Tuning a minibinder against cyclic pyranopterin monophosphate synthase

The surface covered by this binder spanned a helical face of the target, the neighbouring β-strands and a lysine-rich loop. The target was the bacterial enzyme cyclic pyranopterin monophosphate synthase, and the binder was a 75-residue miniprotein. Nothing here was measured: the structures were computed, and every statement about binding is a prediction drawn from a modelled interface.

Target sequence: MSGLTHFDAAGHAHMVDVGGKQETQRIAIARGTIRMLPATFALIRDGKAKKGDVLGVARIAAIQGAKRTADLIPLCHPLALTRVAVDFELDDALPGVHCVVQVETFGRTGVEMEALTAVQVGLLTVYDMCKAVDRGMVITDVSVREKRGGKSGDWKAEDVAG

Starting binder: GKEEGEEKLASFLDQLKEKGLDDEASLLEDVLNKPSFSVDEDGNVVFKGPITGITYTYTVETFISILKDYLERSR

The predicted pose of the binder on its target:
Amino acid sequence: MSGLTHFDAAGHAHMVDVGGKQETQRIAIARGTIRMLPATFALIRDGKAKKGDVLGVARIAAIQGAKRTADLIPLCHPLALTRVAVDFELDDALPGVHCVVQVETFGRTGVEMEALTAVQVGLLTVYDMCKAVDRGMVITDVSVREKRGGKSGDWKAEDVAG
Amino acid sequence: GKEEGEEKLASFLDQLKEKGLDDEASLLEDVLNKPSFSVDEDGNVVFKGPITGITYTYTVETFISILKDYLERSR
Repeated sequence: MSGLTHFDAAGHAHMVDVGGKQETQRIAIARGTIRMLPATFALIRDGKAKKGDVLGVARIAAIQGAKRTADLIPLCHPLALTRVAVDFELDDALPGVHCVVQVETFGRTGVEMEALTAVQVGLLTVYDMCKAVDRGMVITDVSVREKRGGKSGDWKAEDVAG
Repeated sequence: GKEEGEEKLASFLDQLKEKGLDDEASLLEDVLNKPSFSVDEDGNVVFKGPITGITYTYTVETFISILKDYLERSR
């Protein structure tokens, strides 16, 4: 009759697991910035979609970084990611480049670390490709911007001017 | 539209393999399980940023060079 406590309702079957996290859709968005000299920024801007496209290579690297987070972050377990979305924003005023990453999975663990790792790997790739002409680039403001799903619910960072 | 773009992308992957660019094809397949990459009517590879909406359009030759640049650096 032990099966009856598991079948004590569709809710009771998952309620037997009330001390643990449930498998759900999990989404995280992270963002970071690399600041640079105006000449470096112009090279990146003018090289878009051409041979040597820094952002093109960095996008691929960021996607792969999200997938390899468990290889790098000791407390992260491998996750089957369902989506890794990577964008870059060119910011003339800094000048610099912002990397935005959205990661999605279906599972028991959020994907904040995967999003953060992807941002860092993307920005490190920008640094690596441009370091011969700009050793002083600064990676900064790497943070989780939003998460959805899980027992703790949704969370969104406040927008802050400057 | 979308089904046509996916078919063109699959054909592009086959062309890479036919040209002996197997590592480039494998890398592209590994990143492709997202709707952001497509091939347009002129045979160019198009990426539309799924968050920003910013569009990047690559000739085939340029896109292959990007894949090669990544593979060289990842070693």

A script chose the replacements. Each design was built on the best one so far, called the working design, and compared with it. The starting binder could not be placed reliably on the target, so its contacts were unknown.

The first design, G49R/I51M, put arginine in the binder's second strand and methionine in the following loop. The pair was predicted to weaken binding. The binder's position remained uncertain, leaving no contacts to explain the result.

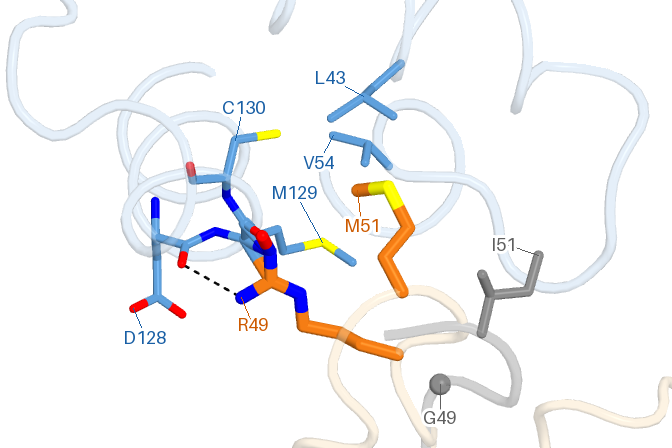
G49R/I51M near target V54, D128 and M129, with the old binder overlaid on the new pose; old side chains are gray, new ones orange and target residues blue. In every panel, a dashed line is a polar contact in that particular model; a bond that most other predictions lack is treated as absent in the text.

L27W/G49N enlarged a leucine in the binder's second helix and gave the strand glycine a polar side chain. Predicted binding diminished, again without a dependable pose. Both designs so far had removed G49, whose backbone flexibility may have mattered, but neither changed it alone.

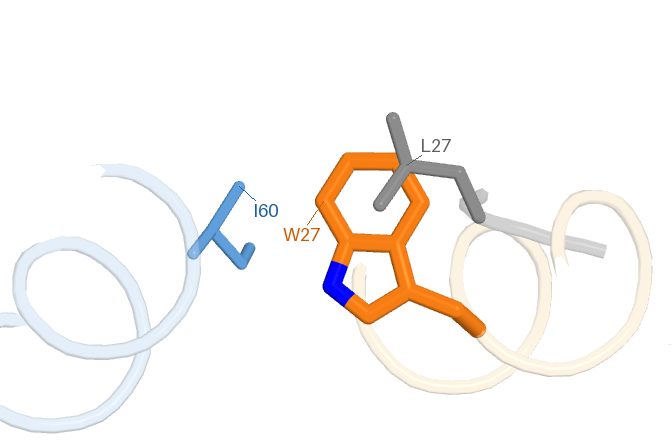
L27W near target I60, with the old binder overlaid on the new pose.

Y56W exchanged one aromatic ring for a larger one in the binder's third strand. This was predicted to leave binding about the same. The placement stayed unresolved, and the replacement was not kept.

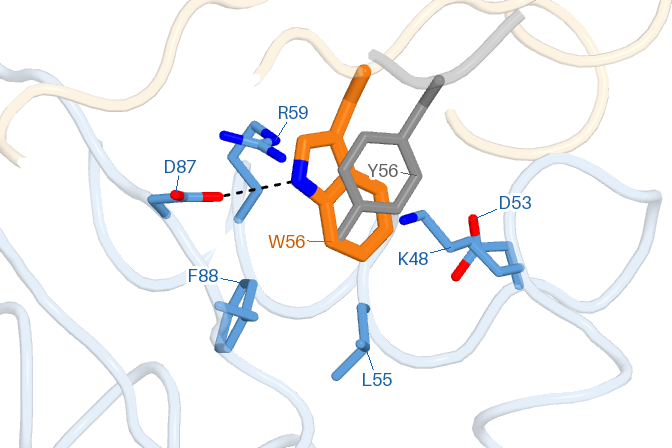
Y56W with target K48, D53, L55, R59 and F88.

T52N/I66R combined a polar swap in the binder's loop with a new charge in its third helix. Together they were predicted to weaken binding, for reasons that another unreliable pose could not reveal.

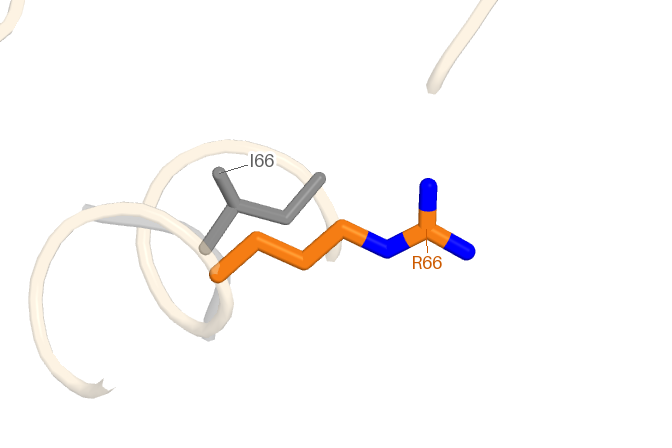
I66R with the old binder overlaid on the new pose and no target residue close enough to draw.

L67F introduced an aromatic ring one position further along that helix. The prediction was for diminished binding. The rigid ring may have fitted less well than leucine, although there were no trustworthy contacts to check.

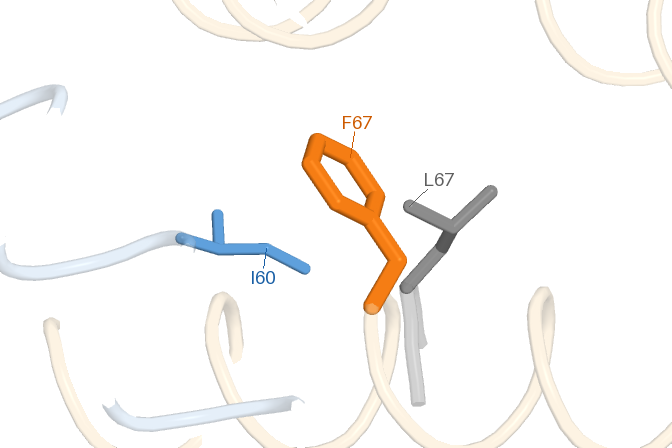
L67F beside target I60.

P50L replaced the proline in the binder's loop after the second strand. It was predicted to strengthen binding and became the working design. The binder now took a defined position, with L50 resting against A85 and Q102 on the target's strands. Leucine probably offered more nonpolar reach, and removing proline may also have freed the loop's backbone.

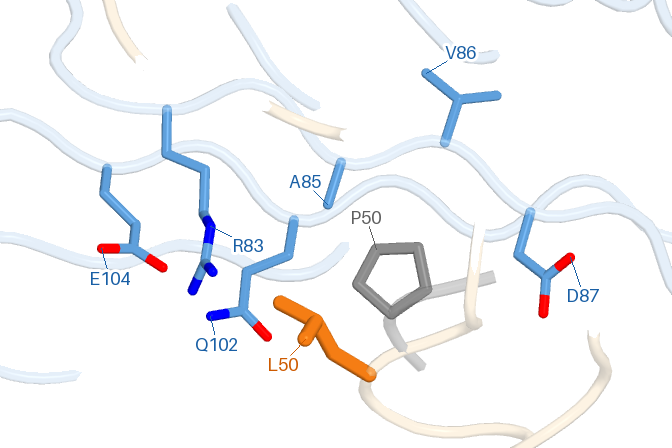
P50L with target R83, A85, D87 and Q102.

Next came R73L, near the end of the binder's third helix, where arginine lay against target M129. This was predicted to weaken binding sharply, and the defined pose disappeared. Leucine might seem a natural partner for methionine, but arginine's length or its charged, water-friendly tip may have been needed here.

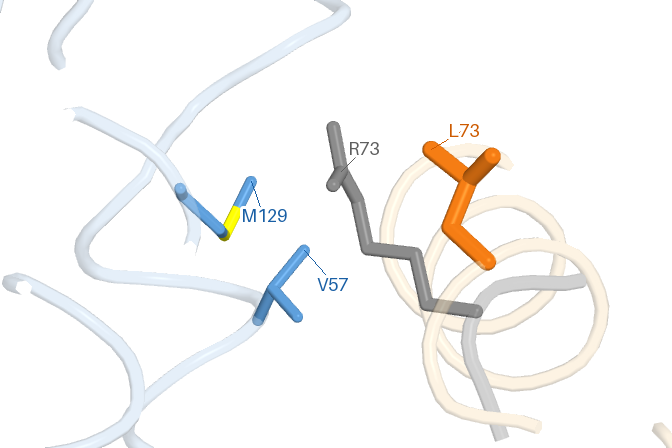
R73L overlaid on the earlier pose, near target V57 and M129.

K34L/Y58M altered separate parts of the binder. K34, in a loop, touched target T82, while Y58, in the third strand, contacted target A49 and D53 and hydrogen-bonded to the latter. A large drop in binding was predicted, with no reliable placement. Methionine cannot reproduce tyrosine's hydroxyl bond, a plausible cost, though K34L could also have contributed.

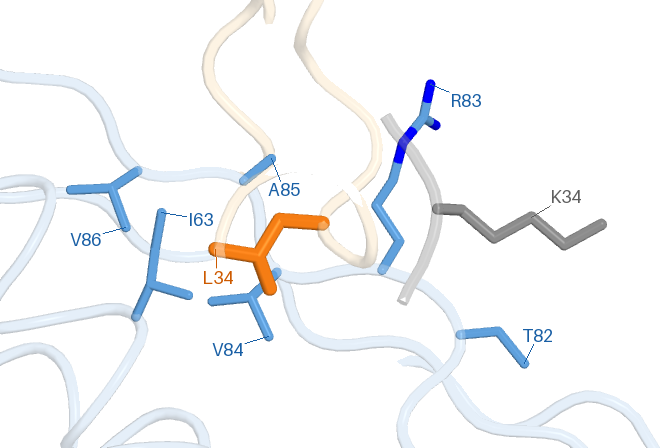
K34L overlaid on the earlier pose, near target T82, R83 and V84.

I51N/T52N changed neighbouring residues in the binder's loop. I51 sat against target I29 and V100, and T52 both touched and hydrogen-bonded to target D87. The pair was predicted to diminish binding greatly, and the pose became uncertain. A polar amide likely suited the nonpolar patch poorly, and N52 may have missed threonine's bonding geometry, but the effects could not be separated.

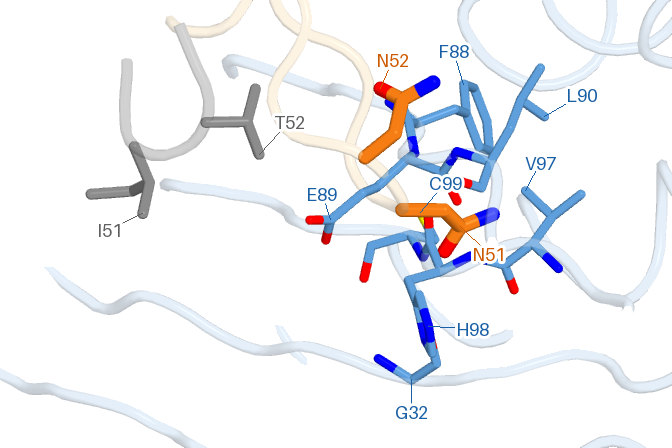
I51N/T52N overlaid on the earlier pose, near target F88, E89 and H98.

In L32M/Y70W, the second-helix leucine had no consistent target contact, whereas the third-helix tyrosine covered target V57, I60 and A61. Binding was predicted to weaken markedly, and the binder lost its clear placement. Tryptophan may have crowded the target's helix, or M32 may have disturbed the binder's own fold.

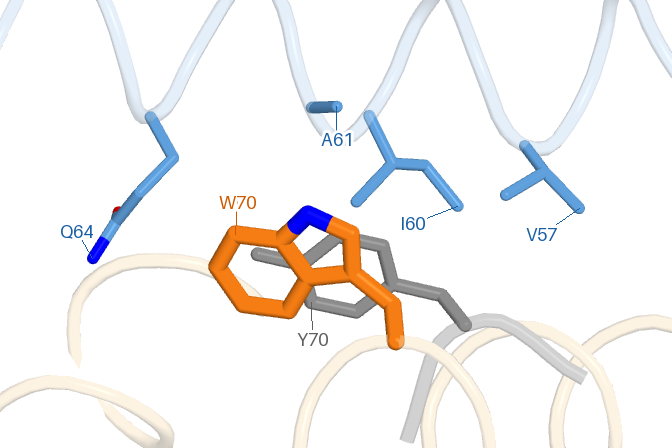
Y70W with target V57, I60, A61 and Q64.

I51L kept the size and nonpolar character of the side chain facing target I29 and V100, moving only its branch point. It was predicted to diminish binding severely, leaving no dependable pose. This suggested that hydrophobicity was not enough: isoleucine's branch close to the backbone may have shaped the loop or fitted the patch more exactly.

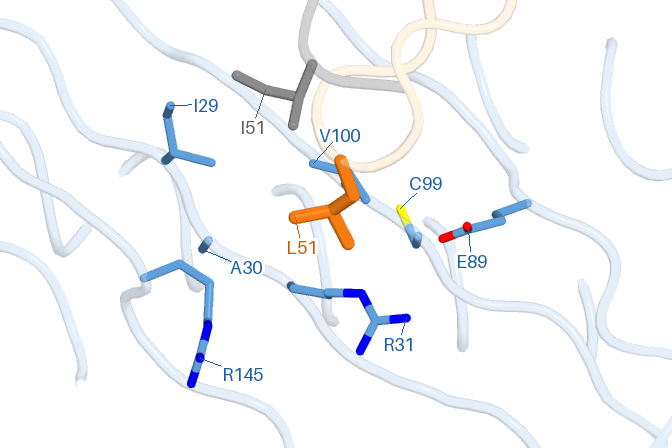
I51L overlaid on the earlier pose, near target I29, R31 and V100.

S36N lengthened a binder loop residue that only grazed target I63 and V84. Predicted binding was essentially unchanged. N36 leaned against target A85, apparently trading one marginal contact for another, and the working design kept its serine.

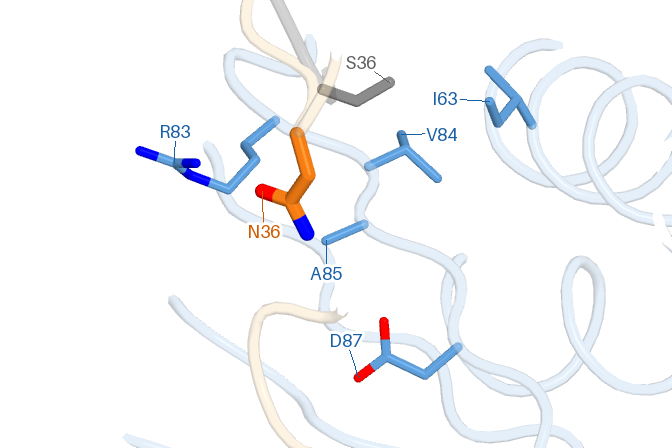
S36N with target I63, V84 and A85.

I66F changed a third-helix residue that nestled against target D53, G56 and V57. The replacement was predicted to weaken binding substantially, and the placement was no longer reliable. Glycine lets a partner come very close to a helix, and the space over target G56 probably suited isoleucine's shape better than a broad ring.

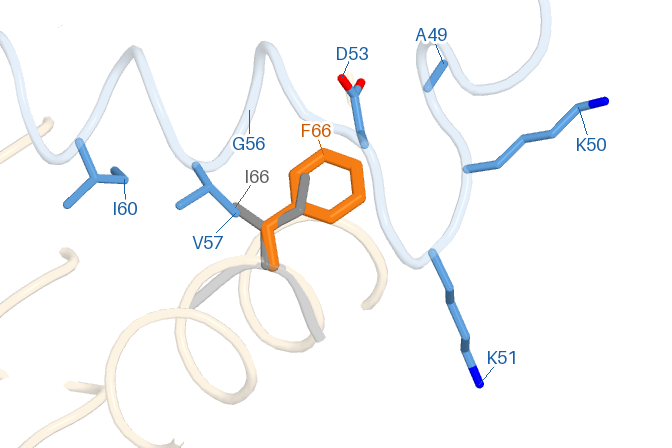
I66F overlaid on the earlier pose, near target D53, G56 and V57.

D30H replaced an aspartate in the binder's second helix. D30 formed a salt bridge with target K67, hydrogen-bonded to that lysine through its backbone, and also hydrogen-bonded to target Q64. The prediction was for greatly diminished binding, with an uncertain pose. Histidine carries no negative charge, so losing the attraction to the lysine was a likely cause.

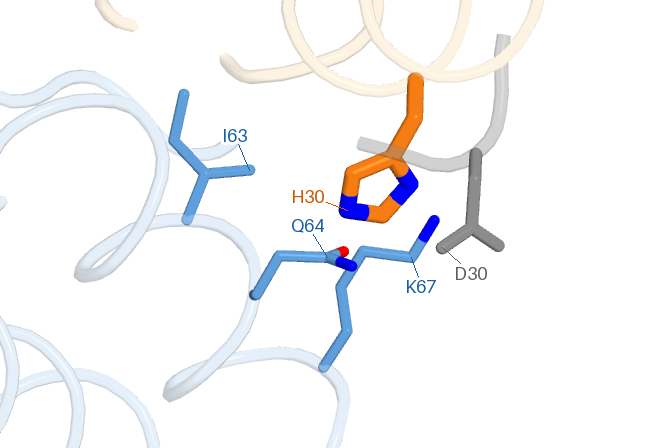
D30H overlaid on the earlier pose, near target I63, Q64 and K67.

I51G removed the side chain that met target I29 and V100 altogether. Binding was predicted to weaken steeply, and no clear pose survived. Glycine presumably uncovered the patch and loosened the loop. Like the other replacements at binder position 51, it fitted the idea that isoleucine's particular shape mattered.

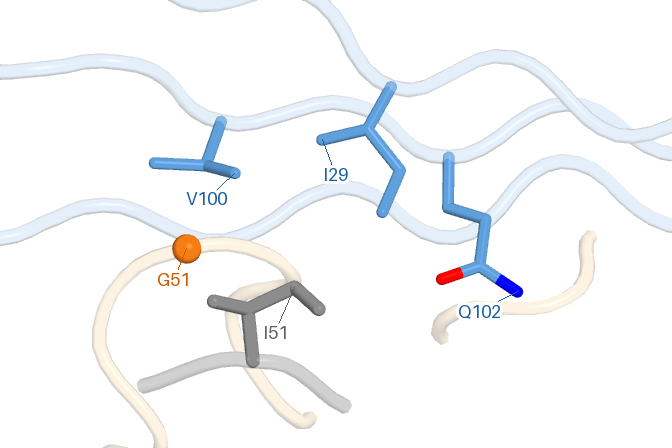
I51G overlaid on the earlier pose, near target I29, V100 and Q102.

K34S/Y56W shortened the binder lysine that touched target T82 and enlarged the third-strand tyrosine. Y56 lay against target K48 and L55 and hydrogen-bonded to the backbone of target F88. The pair was predicted to boost binding greatly and became the working design.

S34 now hydrogen-bonded to the backbone of target V84. W56 gave up the tyrosine's hydrogen bond but pressed against target F88 as well as K48 and L55. Elsewhere, binder L27 met target Q64, and binder P35 met target R83. Binder D30 lost its hydrogen bond to Q64 and its backbone bond to K67, but settled against that lysine and kept the salt bridge. A short serine may have let the loop approach the target's strand while tryptophan buried more nonpolar surface. Y56W had made little difference alone, but that was in the starting binder, before P50L, so neither replacement could take sole credit.

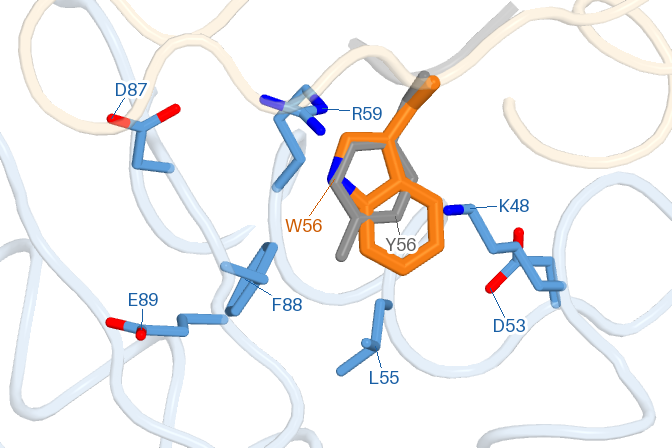
Y56W with target K48, L55 and F88.

P35T/I66P removed a proline from a binder loop and introduced one into the third helix. P35 rested on target R83 and A85, and I66 on target G56 and V57. This combination was predicted to weaken binding heavily. T35 only brushed target R59 and V86, while P66 retained isoleucine's partners. Binder S34 traded its bond to target V84 for bonds to R59 and the V86 backbone, and binder L50 reached target R83. Binder I51 left target I29, and binder D30 no longer nestled against K67. The loop seemed to have slipped along the target's strand, and proline may have strained the helix, but neither cause was isolated.

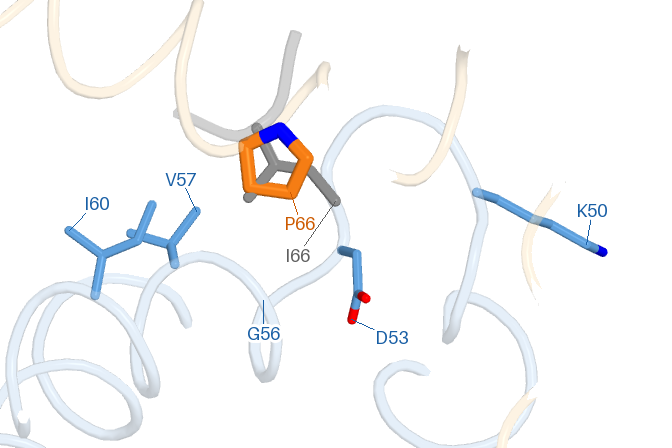
I66P with target D53, G56, V57 and I60.

The best design overall therefore carried K34S/P50L/Y56W. It had a confidently modelled interface and was predicted to bind far more strongly than the starting binder.

Final binder: GKEEGEEKLASFLDQLKEKGLDDEASLLEDVLNSPSFSVDEDGNVVFKGLITGITWTYTVETFISILKDYLERSR

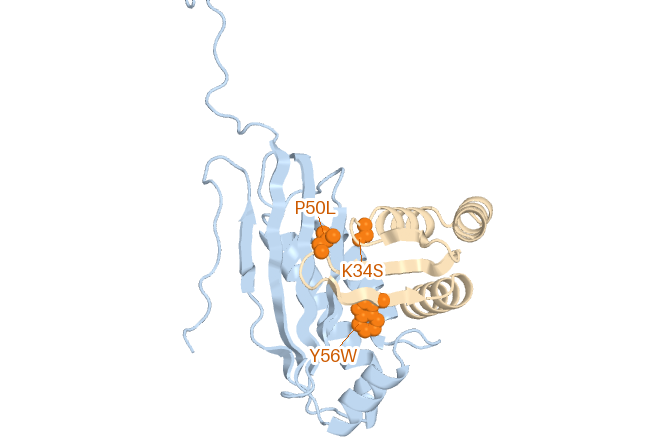
The final complex, with the target pale blue, the binder pale orange and the side chains changed from the start shown as orange spheres.

Along the target's strands, the predictions favored leucine at binder position 50 against A85, isoleucine at 51 against I29, and threonine at 52 bonding to D87. The best combination also had a small serine at 34 bonding to the target's V84 backbone, proline at 35, and tryptophan at 56 against target K48, L55 and F88. On the helical face, it used binder L27, V31, I66, L67 and Y70 to cover the stretch from target G56 to Q64. Around this nonpolar centre, the predictions favored keeping the acidic D30 opposite target K67, the long R73 beside target M129, and Y58 bonding to target D53.

The predictions argued against reshaping binder I51, placing a ring at 66, removing the charge at 30 or shortening the arginine at 73. Evidence against altering binder P35, G49, T52, Y58 and Y70 was less direct, because each changed only alongside another residue. Overall, the modelled surface favored closely fitting nonpolar side chains with well-placed polar partners, and extra bulk or hydrophobicity was no substitute for that fit.